# Designing a minibinder against a RidA family protein

The target is a RidA family protein from Pseudomonadota.

Target sequence: MSHPQHQVYGLHKNFPICRAAKAGNFLFCSGQVPMSDDGELLQGDIQSETRFVLDALGQTLREAGMSYGNVVKANIFIANVSDFAAFNAVYSEYFPHSPPARSAIRSDLLVDARIEIELTAYSEAGGESDI

Starting binder sequence: SRKRIYALLRETAEDENGEERTFRLYIFEDEDGDLDSVVVFDEDGRRVTAELDGDIVRVYDKNDNLLLEKRVERRR

In silico complex, binder last:
């Protein structure tokens, strides 16, 4: 039986996806939309959806022993260009000083949501030293 | 299916060690407009055990001790 080369967090029961995969010192989080644990979409305005998504990603980061300060890349998929300023105001609350590299594009999402956020994180301390 | 974010509340309580903790309470309503469920995070982004009983949110620590109880004001 082969072993995966990466550590997974939040393996999904029904789809071939996890909430995050850790490879070496990097954590690759799946794109997050505003969705409940049982797979229901959570509709709100752009700011409430953004805040929920970033909070959910925060939980994923903490499960891997990381925090928002470890985030080095963010990919933003936003459904409506007119939402960008309001999205960005909330986003800046989570990354006030040393923000990650960021790509942001307008795109239709695969679900009926306003925002999807994908984070990549890195930790120099504690990642490989626990071996 | 779809739920609507009914409210986002910020509440503070003391934990079992007497330390003040702040929580963000996401309260959802179903398509019929009834309060349906709650998701709670602490200030550190950690998911915290919580339940919605009618219009009352209860938040618990890791040992199932009640940390706070909040009645959700309903819209008319």
């Amino acid at each position: 039986m082969s072993h995966p080369q990466h550590q997974v967090y939040g393996l999904h029961k029904n789809f071939p996806i996890c909430r995050a995969a850790k490879a070496g010192n990097f954590l690759f989080c799946s794109g997050q939309v505003p969705m409940s644990d049982d797979g229901e979409l959570l509709q709100g305005d752009i700011q409430s959806e953004t805040r929920f998504v970033l909070d959910a990603l925060g939980q994923t980061l903490r499960e891997a022993g990381m925090s928002y300060g470890n985030v080095v890349k963010a990919n933003i998929f936003i459904a409506n260009v007119s939402d960008f300023a309001a999205f960005n105001a909330v986003y800046s609350e989570y990354f006030p000083h040393s923000p990650p590299a960021r790509s942001a594009i307008r795109s239709d999402l695969l679900v009926d949501a306003r925002i999807e956020i994908e984070l990549t994180a890195y930790s120099e301390a504690g990642g490989e030293s626990d071996i | 299916s779809r739920k609507r974010i009914y409210a986002l509340l910020r509440e503070t309580a003391e934990d079992e060690n007497g330390e003040e903790r702040t929580f963000r309470l996401y309260i959802f309503e179903d398509e019929d407009g009834d309060l349906d469920s709650v998701v709670v995070f602490d200030e550190d982004g950690r998911r915290v055990t919580a339940e919605l009983d009618g219009d009352i949110v209860r938040v618990y620590d890791k040992n199932d001790n009640l940390l706070l109880e909040k009645r959700v004001e309903r819209r008319r």

Every structure and effect reported here is a computer prediction, not a measurement.

## Variant 1

Is predicted binding gained or reduced with the binder mutation p.Lys3Asn?

Prediction: Reduced, so the starting design remains the current lead. Lys3, in the binder's first strand, forms a salt bridge with target Glu40, rests against Leu42 and pairs its backbone with Leu41 and Gln43. Shorter, neutral asparagine manages only a hydrogen bond to Glu40 and the backbone link to Gln43, suggesting that lysine's charge or reach matters.

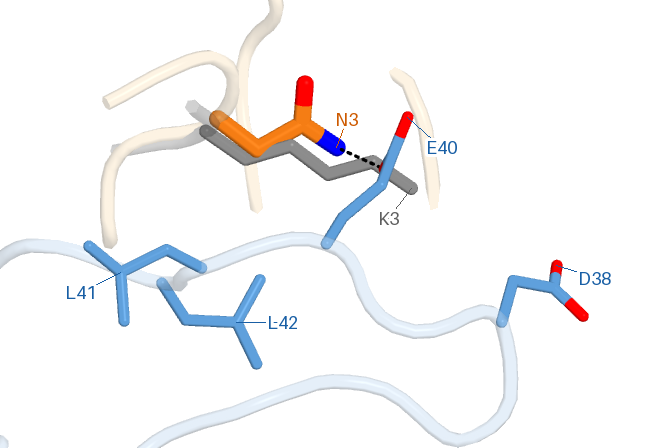
Binder p.Lys3Asn, with the old side chain gray, the new one orange and target Glu40, Leu41 and Leu42 blue. Dashes in these pictures mark polar contacts in a single prediction; the text follows the consensus of the predictions, so the two can differ.

## Variant 2

Does p.Ser1Val strengthen the binder's modelled hold on the target?

Prediction: No, binding stays roughly where it was, and Ser1 is retained. This serine at the binder's tip hydrogen-bonds to target Glu40. Valine has no hydroxyl and only grazes Glu40 and Leu41, so that bond appears dispensable.

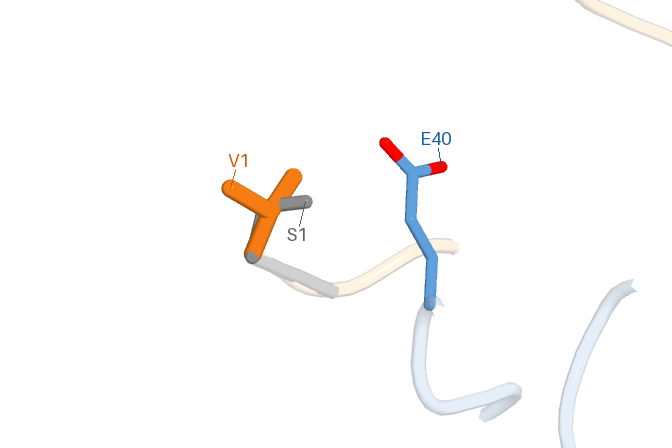
Binder p.Ser1Val beside target Glu40.

## Variant 3

Would leaving out p.Tyr26Phe mean missing a better predicted binder?

Prediction: No, it binds about the same, and Tyr26 stays. From the binder's second strand, tyrosine hydrogen-bonds to target Asp55 and the backbone of Arg51 and Phe52. Phenylalanine loses those bonds but still lies against Arg51 and Phe52, while binder Leu8 gains contact with target Arg51. The ring may matter more than its hydroxyl.

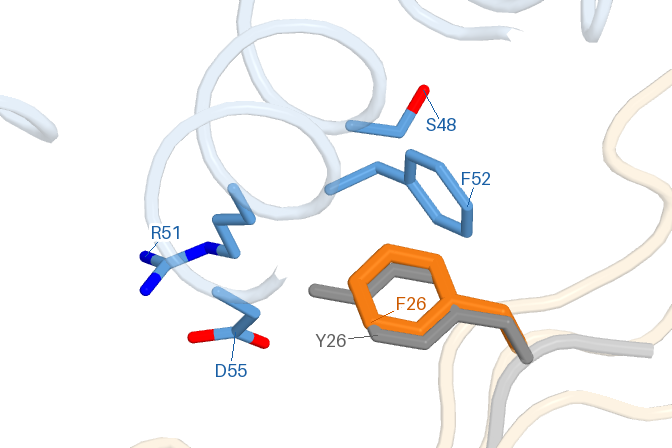
Binder p.Tyr26Phe with target Arg51, Phe52 and Asp55.

## Variant 4

What would you expect p.Phe41Val to do to binding strength, if anything?

Prediction: Probably nothing, so Phe41 remains. In the binder's third strand, its ring meets target Phe52, Asp55 and Ala56. Valine merely brushes Asp55. Binder Arg47 also loses a backbone hydrogen bond to target Gln59, while binder Arg24 gains contact with target Arg51. The contacts do not explain why these losses cost so little.

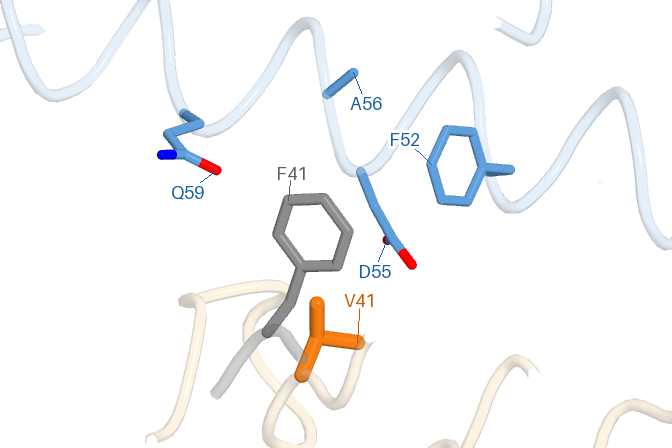
Binder p.Phe41Val with target Phe52, Asp55, Ala56 and Gln59.

## Variant 5

How is p.Arg2Lys predicted to fare compared with the current lead?

Prediction: About equally, and Arg2 is kept. This first-strand binder arginine hydrogen-bonds to target Gln43 and forms a salt bridge with Asp112. Lysine, also positive, preserves the bridge and exchanges the Gln43 contacts for packing against target Leu41, apparently an even trade.

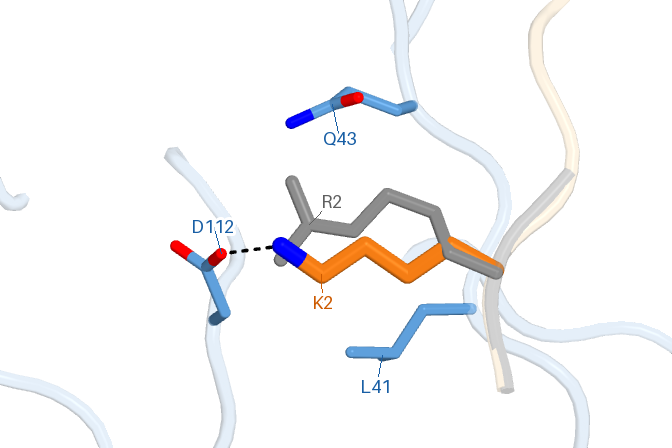
Binder p.Arg2Lys near target Leu41, Gln43 and Asp112.

## Variant 6

Could you check whether p.Ile5Ser gives the target a stronger predicted partner than the current lead?

Prediction: No, a far weaker one, so Ile5 stays. In the binder's first strand, it pairs its backbone with target Gln43 and nestles against Leu42, Gln43, Gly44 and Ser48. The serine variant cannot be placed reliably, leaving its contacts unknown. A small polar side chain probably cannot replace that packing.

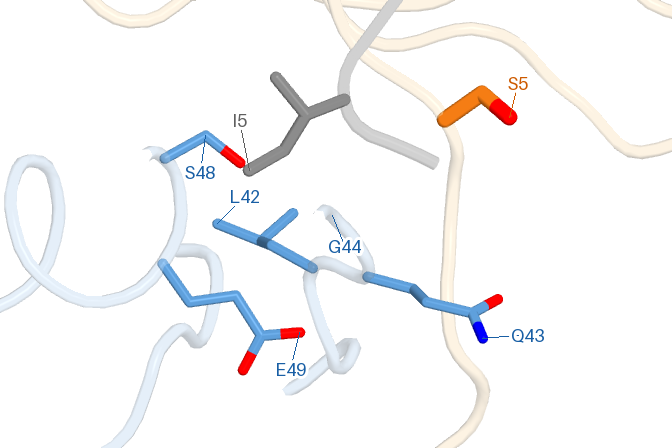
Binder p.Ile5Ser laid onto the earlier design's pose, with target Leu42, Gln43, Gly44 and Ser48.

## Variant 7

Is computed binding gained or reduced with p.Arg2Leu?

Prediction: Neither; it is essentially unchanged, and the current lead stands. Leucine gives up arginine's salt bridge to target Asp112 and hydrogen bond to Gln43, and leans on Leu41 and Gln43. Binder Ser1 gains a backbone bond with target Leu41. Either the salt bridge contributes little or the new contacts offset its loss.

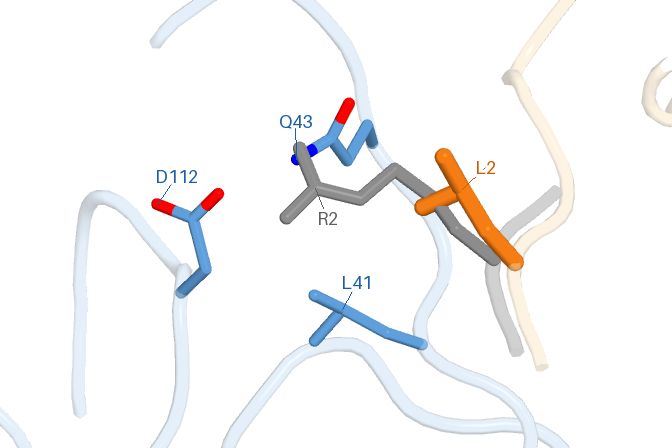
Binder p.Arg2Leu near target Leu41, Gln43 and Asp112.

## Variant 8

Does p.Lys3Thr strengthen the binder's predicted grip?

Prediction: No, binding gets weaker, and Lys3 is retained. The variant's position on the target is too uncertain to read its contacts, but threonine cannot reproduce lysine's salt bridge with target Glu40. Together with asparagine, it suggests that a short, neutral side chain is a poor substitute here.

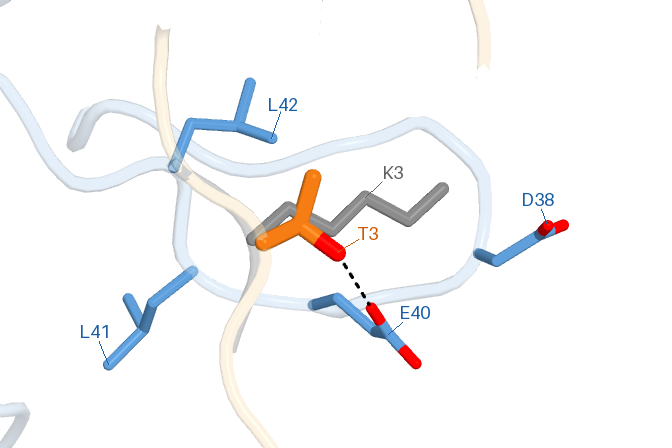
Binder p.Lys3Thr with target Glu40, Leu41 and Leu42.

## Variant 9

Would skipping p.Phe28Asn mean missing a better predicted binder?

Prediction: No, binding declines, so Phe28 stays. This ring on the binder's second strand touches both target Leu42 and Phe52. Asparagine reaches only Leu42, and its small polar amide probably covers this hydrophobic patch less well.

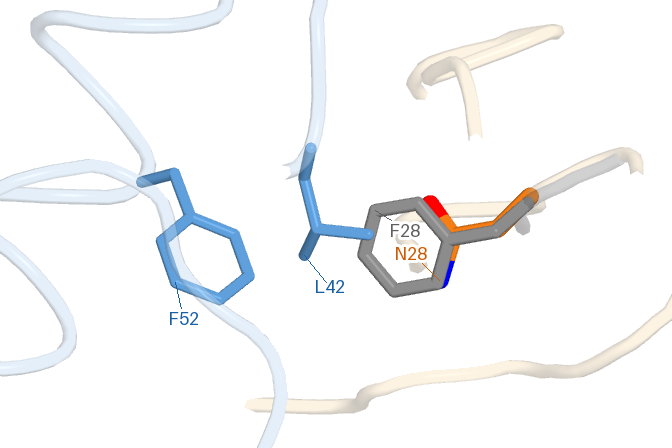
Binder p.Phe28Asn beside target Leu42 and Phe52.

## Variant 10

What would you expect p.Gly45Ala to do to the strength of binding?

Prediction: Probably strengthen it, and this variant becomes the current lead. Gly45, in a binder loop, makes a backbone hydrogen bond with target Gln59. Alanine instead settles against Arg62 on the same target helix.

Elsewhere, binder Arg24 gains contact with target Arg51 despite their like charges, binder Arg10 moves away from that arginine, and binder Tyr26 stops packing against it. Binder Lys3 also loses its packing with target Leu42. The benefit could come from the added methyl group, the wider adjustment or both.

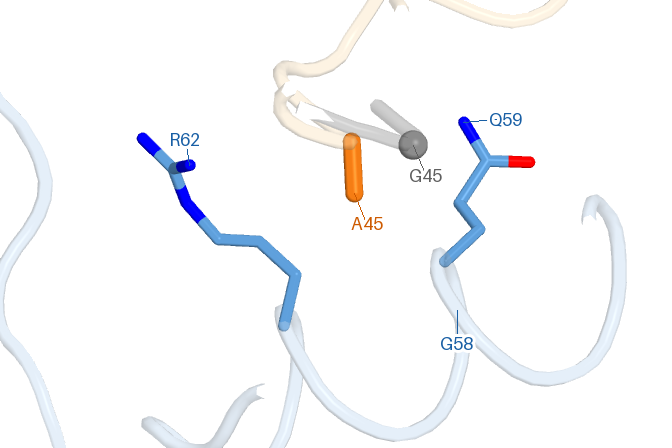
Binder p.Gly45Ala with target Gly58, Gln59 and Arg62.

## Variant 11

How does p.Ile5Met fare in the modelling compared with the current lead?

Prediction: It fares better, so Met5 joins Ala45 in the current lead. Isoleucine lies against target Gln43, Gly44 and Ser48. Methionine keeps the backbone bond to Gln43 but packs only against Ser48. The contacts do not explain the gain, though a flexible, unbranched hydrophobic chain may fit more comfortably.

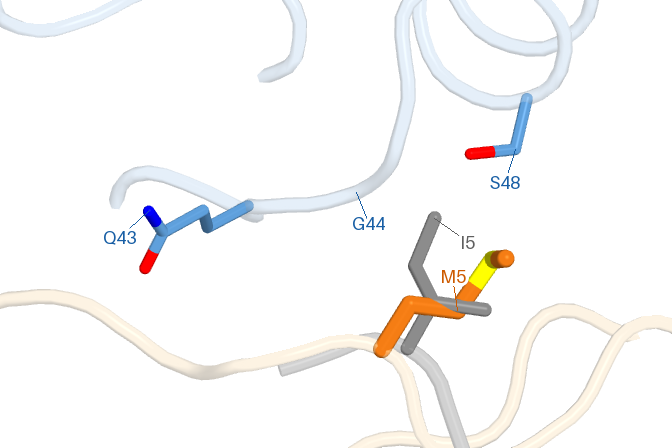
Binder p.Ile5Met with target Gln43, Gly44 and Ser48.

## Variant 12

Could you check whether p.Arg46Glu makes a stronger predicted partner for the target?

Prediction: No, a much weaker one, and Arg46 remains. This binder loop residue rests against target Arg62 although both are positive. Glutamate might seem a natural match for Arg62, yet it makes no lasting target contact, and binder Arg24 loses its packing with target Arg51. Arginines can stack, and that contact may outweigh their repulsion.

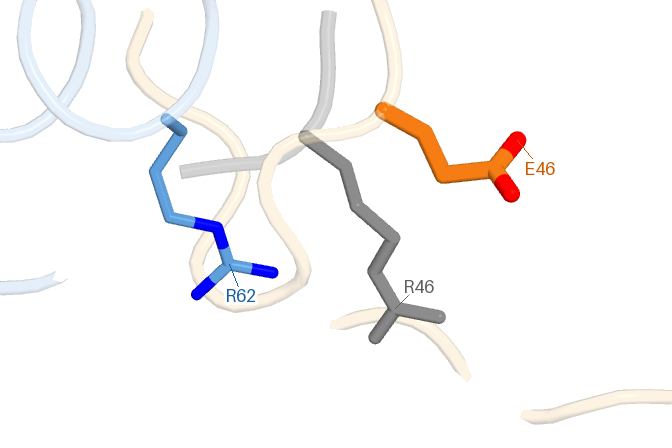
Binder p.Arg46Glu beside target Arg62.

## Variant 13

Is predicted binding gained or reduced with p.Ala45Gly?

Prediction: Reduced, so Ala45 is kept. Glycine recovers its backbone bond to target Gln59, and binder Arg47 gains a salt bridge with target Asp37. However, target Arg62 loses both the alanine contact and a hydrogen bond with binder Asp44's backbone, and binder Arg24 loses its bond to target Tyr94. Alanine's advantage therefore persists with Met5 present.

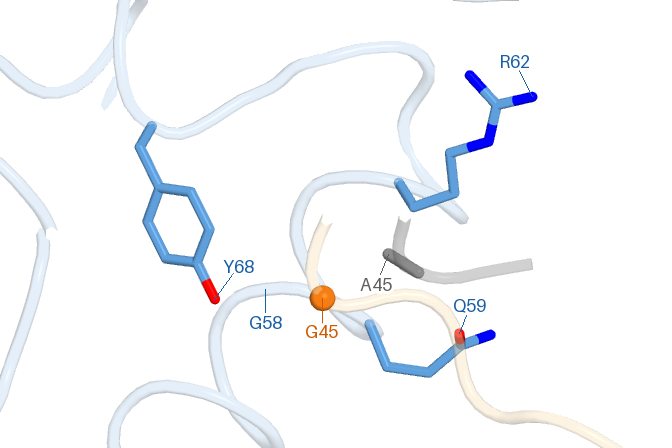
Binder p.Ala45Gly with target Gly58, Gln59, Arg62 and Tyr68.

## Variant 14

Does p.Arg2Asn tighten the binder's modelled hold?

Prediction: No, binding stays about level, and Arg2 remains. In the current lead, it touches target Leu41 and forms the salt bridge with Asp112. Asparagine replaces both with packing against target Gln43, again suggesting that the bridge is optional.

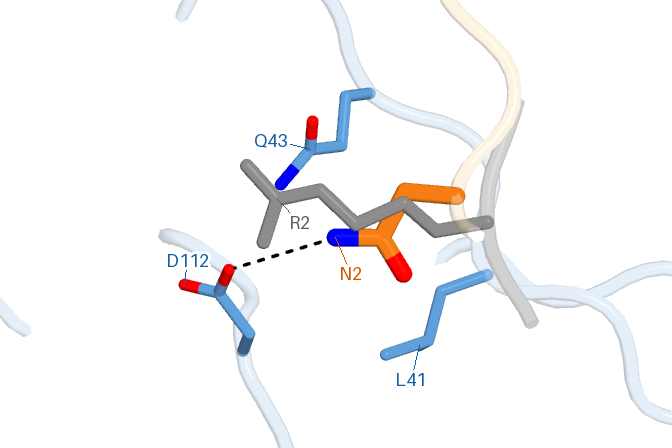
Binder p.Arg2Asn near target Leu41, Gln43 and Asp112.

## Variant 15

Would passing over p.Met5Asn mean missing a better predicted binder?

Prediction: No, binding declines sharply, and Met5 stays. Asparagine loses the packing with target Ser48 and the backbone bond to Gln43, which it now scarcely reaches. Binder Ser1 and Arg2 also lose contacts with target Leu41, and the bridge to target Asp112 breaks. As with serine, a polar side chain here seems unable to anchor the first strand.

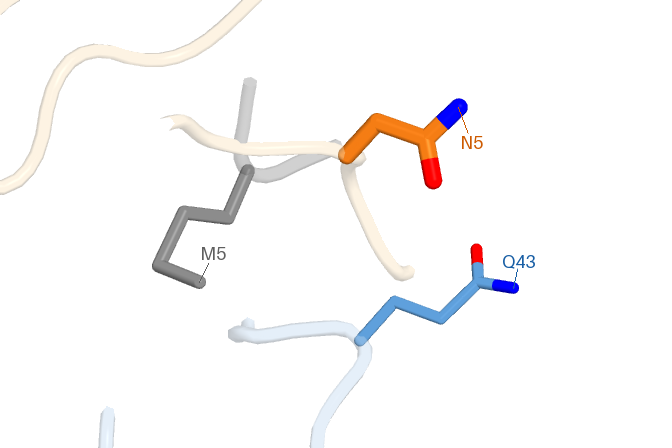
Binder p.Met5Asn near target Gln43, with the old binder laid onto the new pose.

## Variant 16

What effect, if any, would you expect p.Ala45Asp to have on binding?

Prediction: It probably weakens it greatly, so Ala45 is retained. Aspartate leaves target Arg62 for Gly58 and Tyr68, bringing its negative charge near target Asp55. Binder Met5 gains packing, but binder Arg24 loses contact with target Arg51 and Tyr94. Repulsion and extra bulk plausibly unsettle this side of the interface.

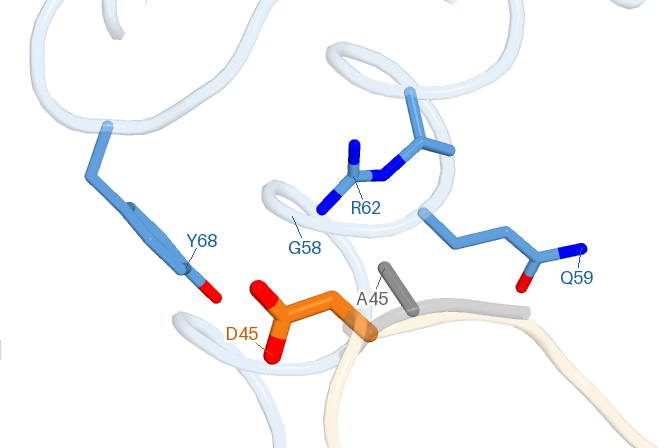
Binder p.Ala45Asp with target Gly58, Gln59, Arg62 and Tyr68.

## Variant 17

How is p.Arg24Gln expected to fare beside the current lead?

Prediction: Far worse, and Arg24 stays. From the binder's second strand, it forms a salt bridge with target Asp55, hydrogen-bonds to Tyr94 and lies against Arg51. No dependable arrangement emerges for the glutamine variant. Shorter and uncharged, glutamine probably cannot sustain this network.

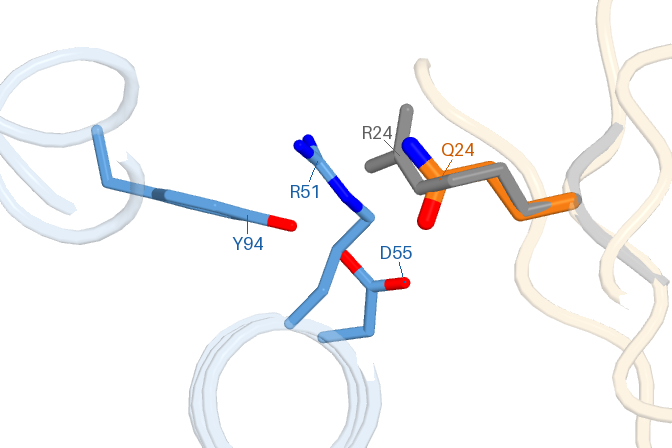
Binder p.Arg24Gln laid onto the earlier design's pose, with target Arg51, Asp55 and Tyr94.

## Variant 18

Could you check whether p.Arg2Lys, now alongside Met5 and Ala45, gives a stronger predicted partner?

Prediction: No, an equivalent one, leaving the current lead unchanged. Lysine preserves arginine's contact with target Leu41 and salt bridge with Asp112. It adds packing against Gln43 and Asp112 without evident benefit.

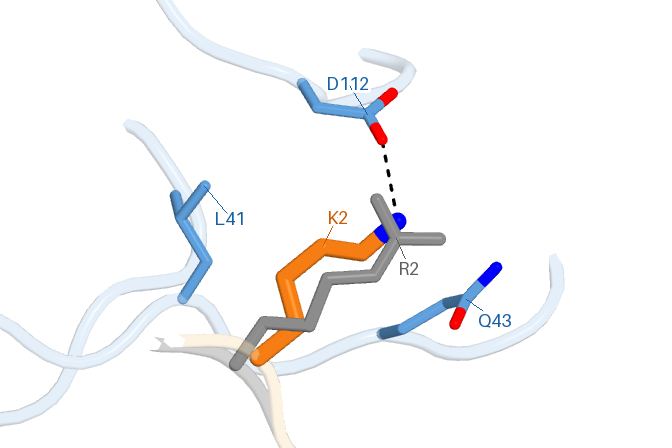
Binder p.Arg2Lys with target Leu41, Gln43 and Asp112.

## Variant 19

Is modelled binding gained or reduced with p.Arg2Ala?

Prediction: Neither; it is about the same, and Arg2 is kept. Alanine loses the salt bridge to target Asp112 but touches Leu41 and Gln43. Most of arginine's side chain appears unnecessary here.

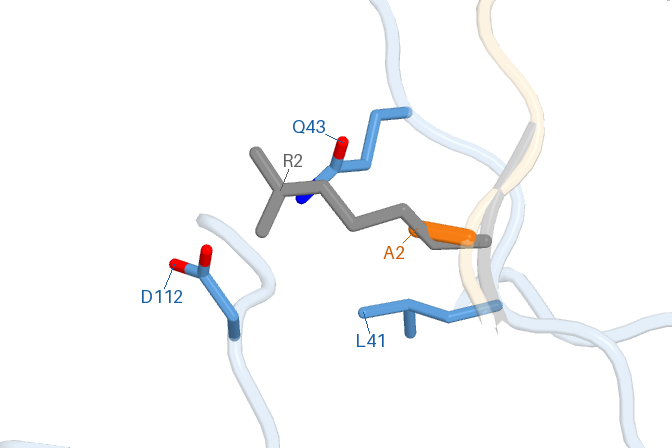
Binder p.Arg2Ala near target Leu41, Gln43 and Asp112.

## The final design

The best design carries p.Ile5Met and p.Gly45Ala. It is predicted to bind far better than the starting design, and its interface is modelled with confidence.

Final binder sequence: SRKRMYALLRETAEDENGEERTFRLYIFEDEDGDLDSVVVFDEDARRVTAELDGDIVRVYDKNDNLLLEKRVERRR

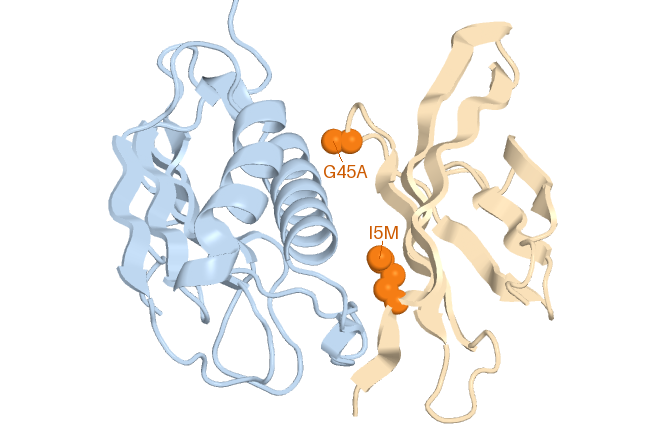
The whole final complex, with the target pale blue, the binder pale orange and the side chains from p.Ile5Met and p.Gly45Ala as orange spheres.

## What does this target want from a binder?

The predictions favor a first strand that pairs its backbone with target Leu41 and Gln43. Binder position 5 calls for a hydrophobic side chain, with methionine ahead of isoleucine, and position 3 for a long, positive lysine facing target Glu40.

Along the target helix, they favor binder Arg24 opposite target Asp55 and Tyr94, with small, nonpolar Ala45 and long Arg46 against target Arg62. Binder Phe28 supplies hydrophobic cover for target Leu42. Binder position 2 accepts varied side chains, while positions 1, 26 and 41 each tolerate the one mutation tried.

The predictions argue against short polar residues at binder positions 3, 5 and 28, neutral glutamine at 24, and acidic residues at 45 or 46, even with the target's positive Arg62 close by.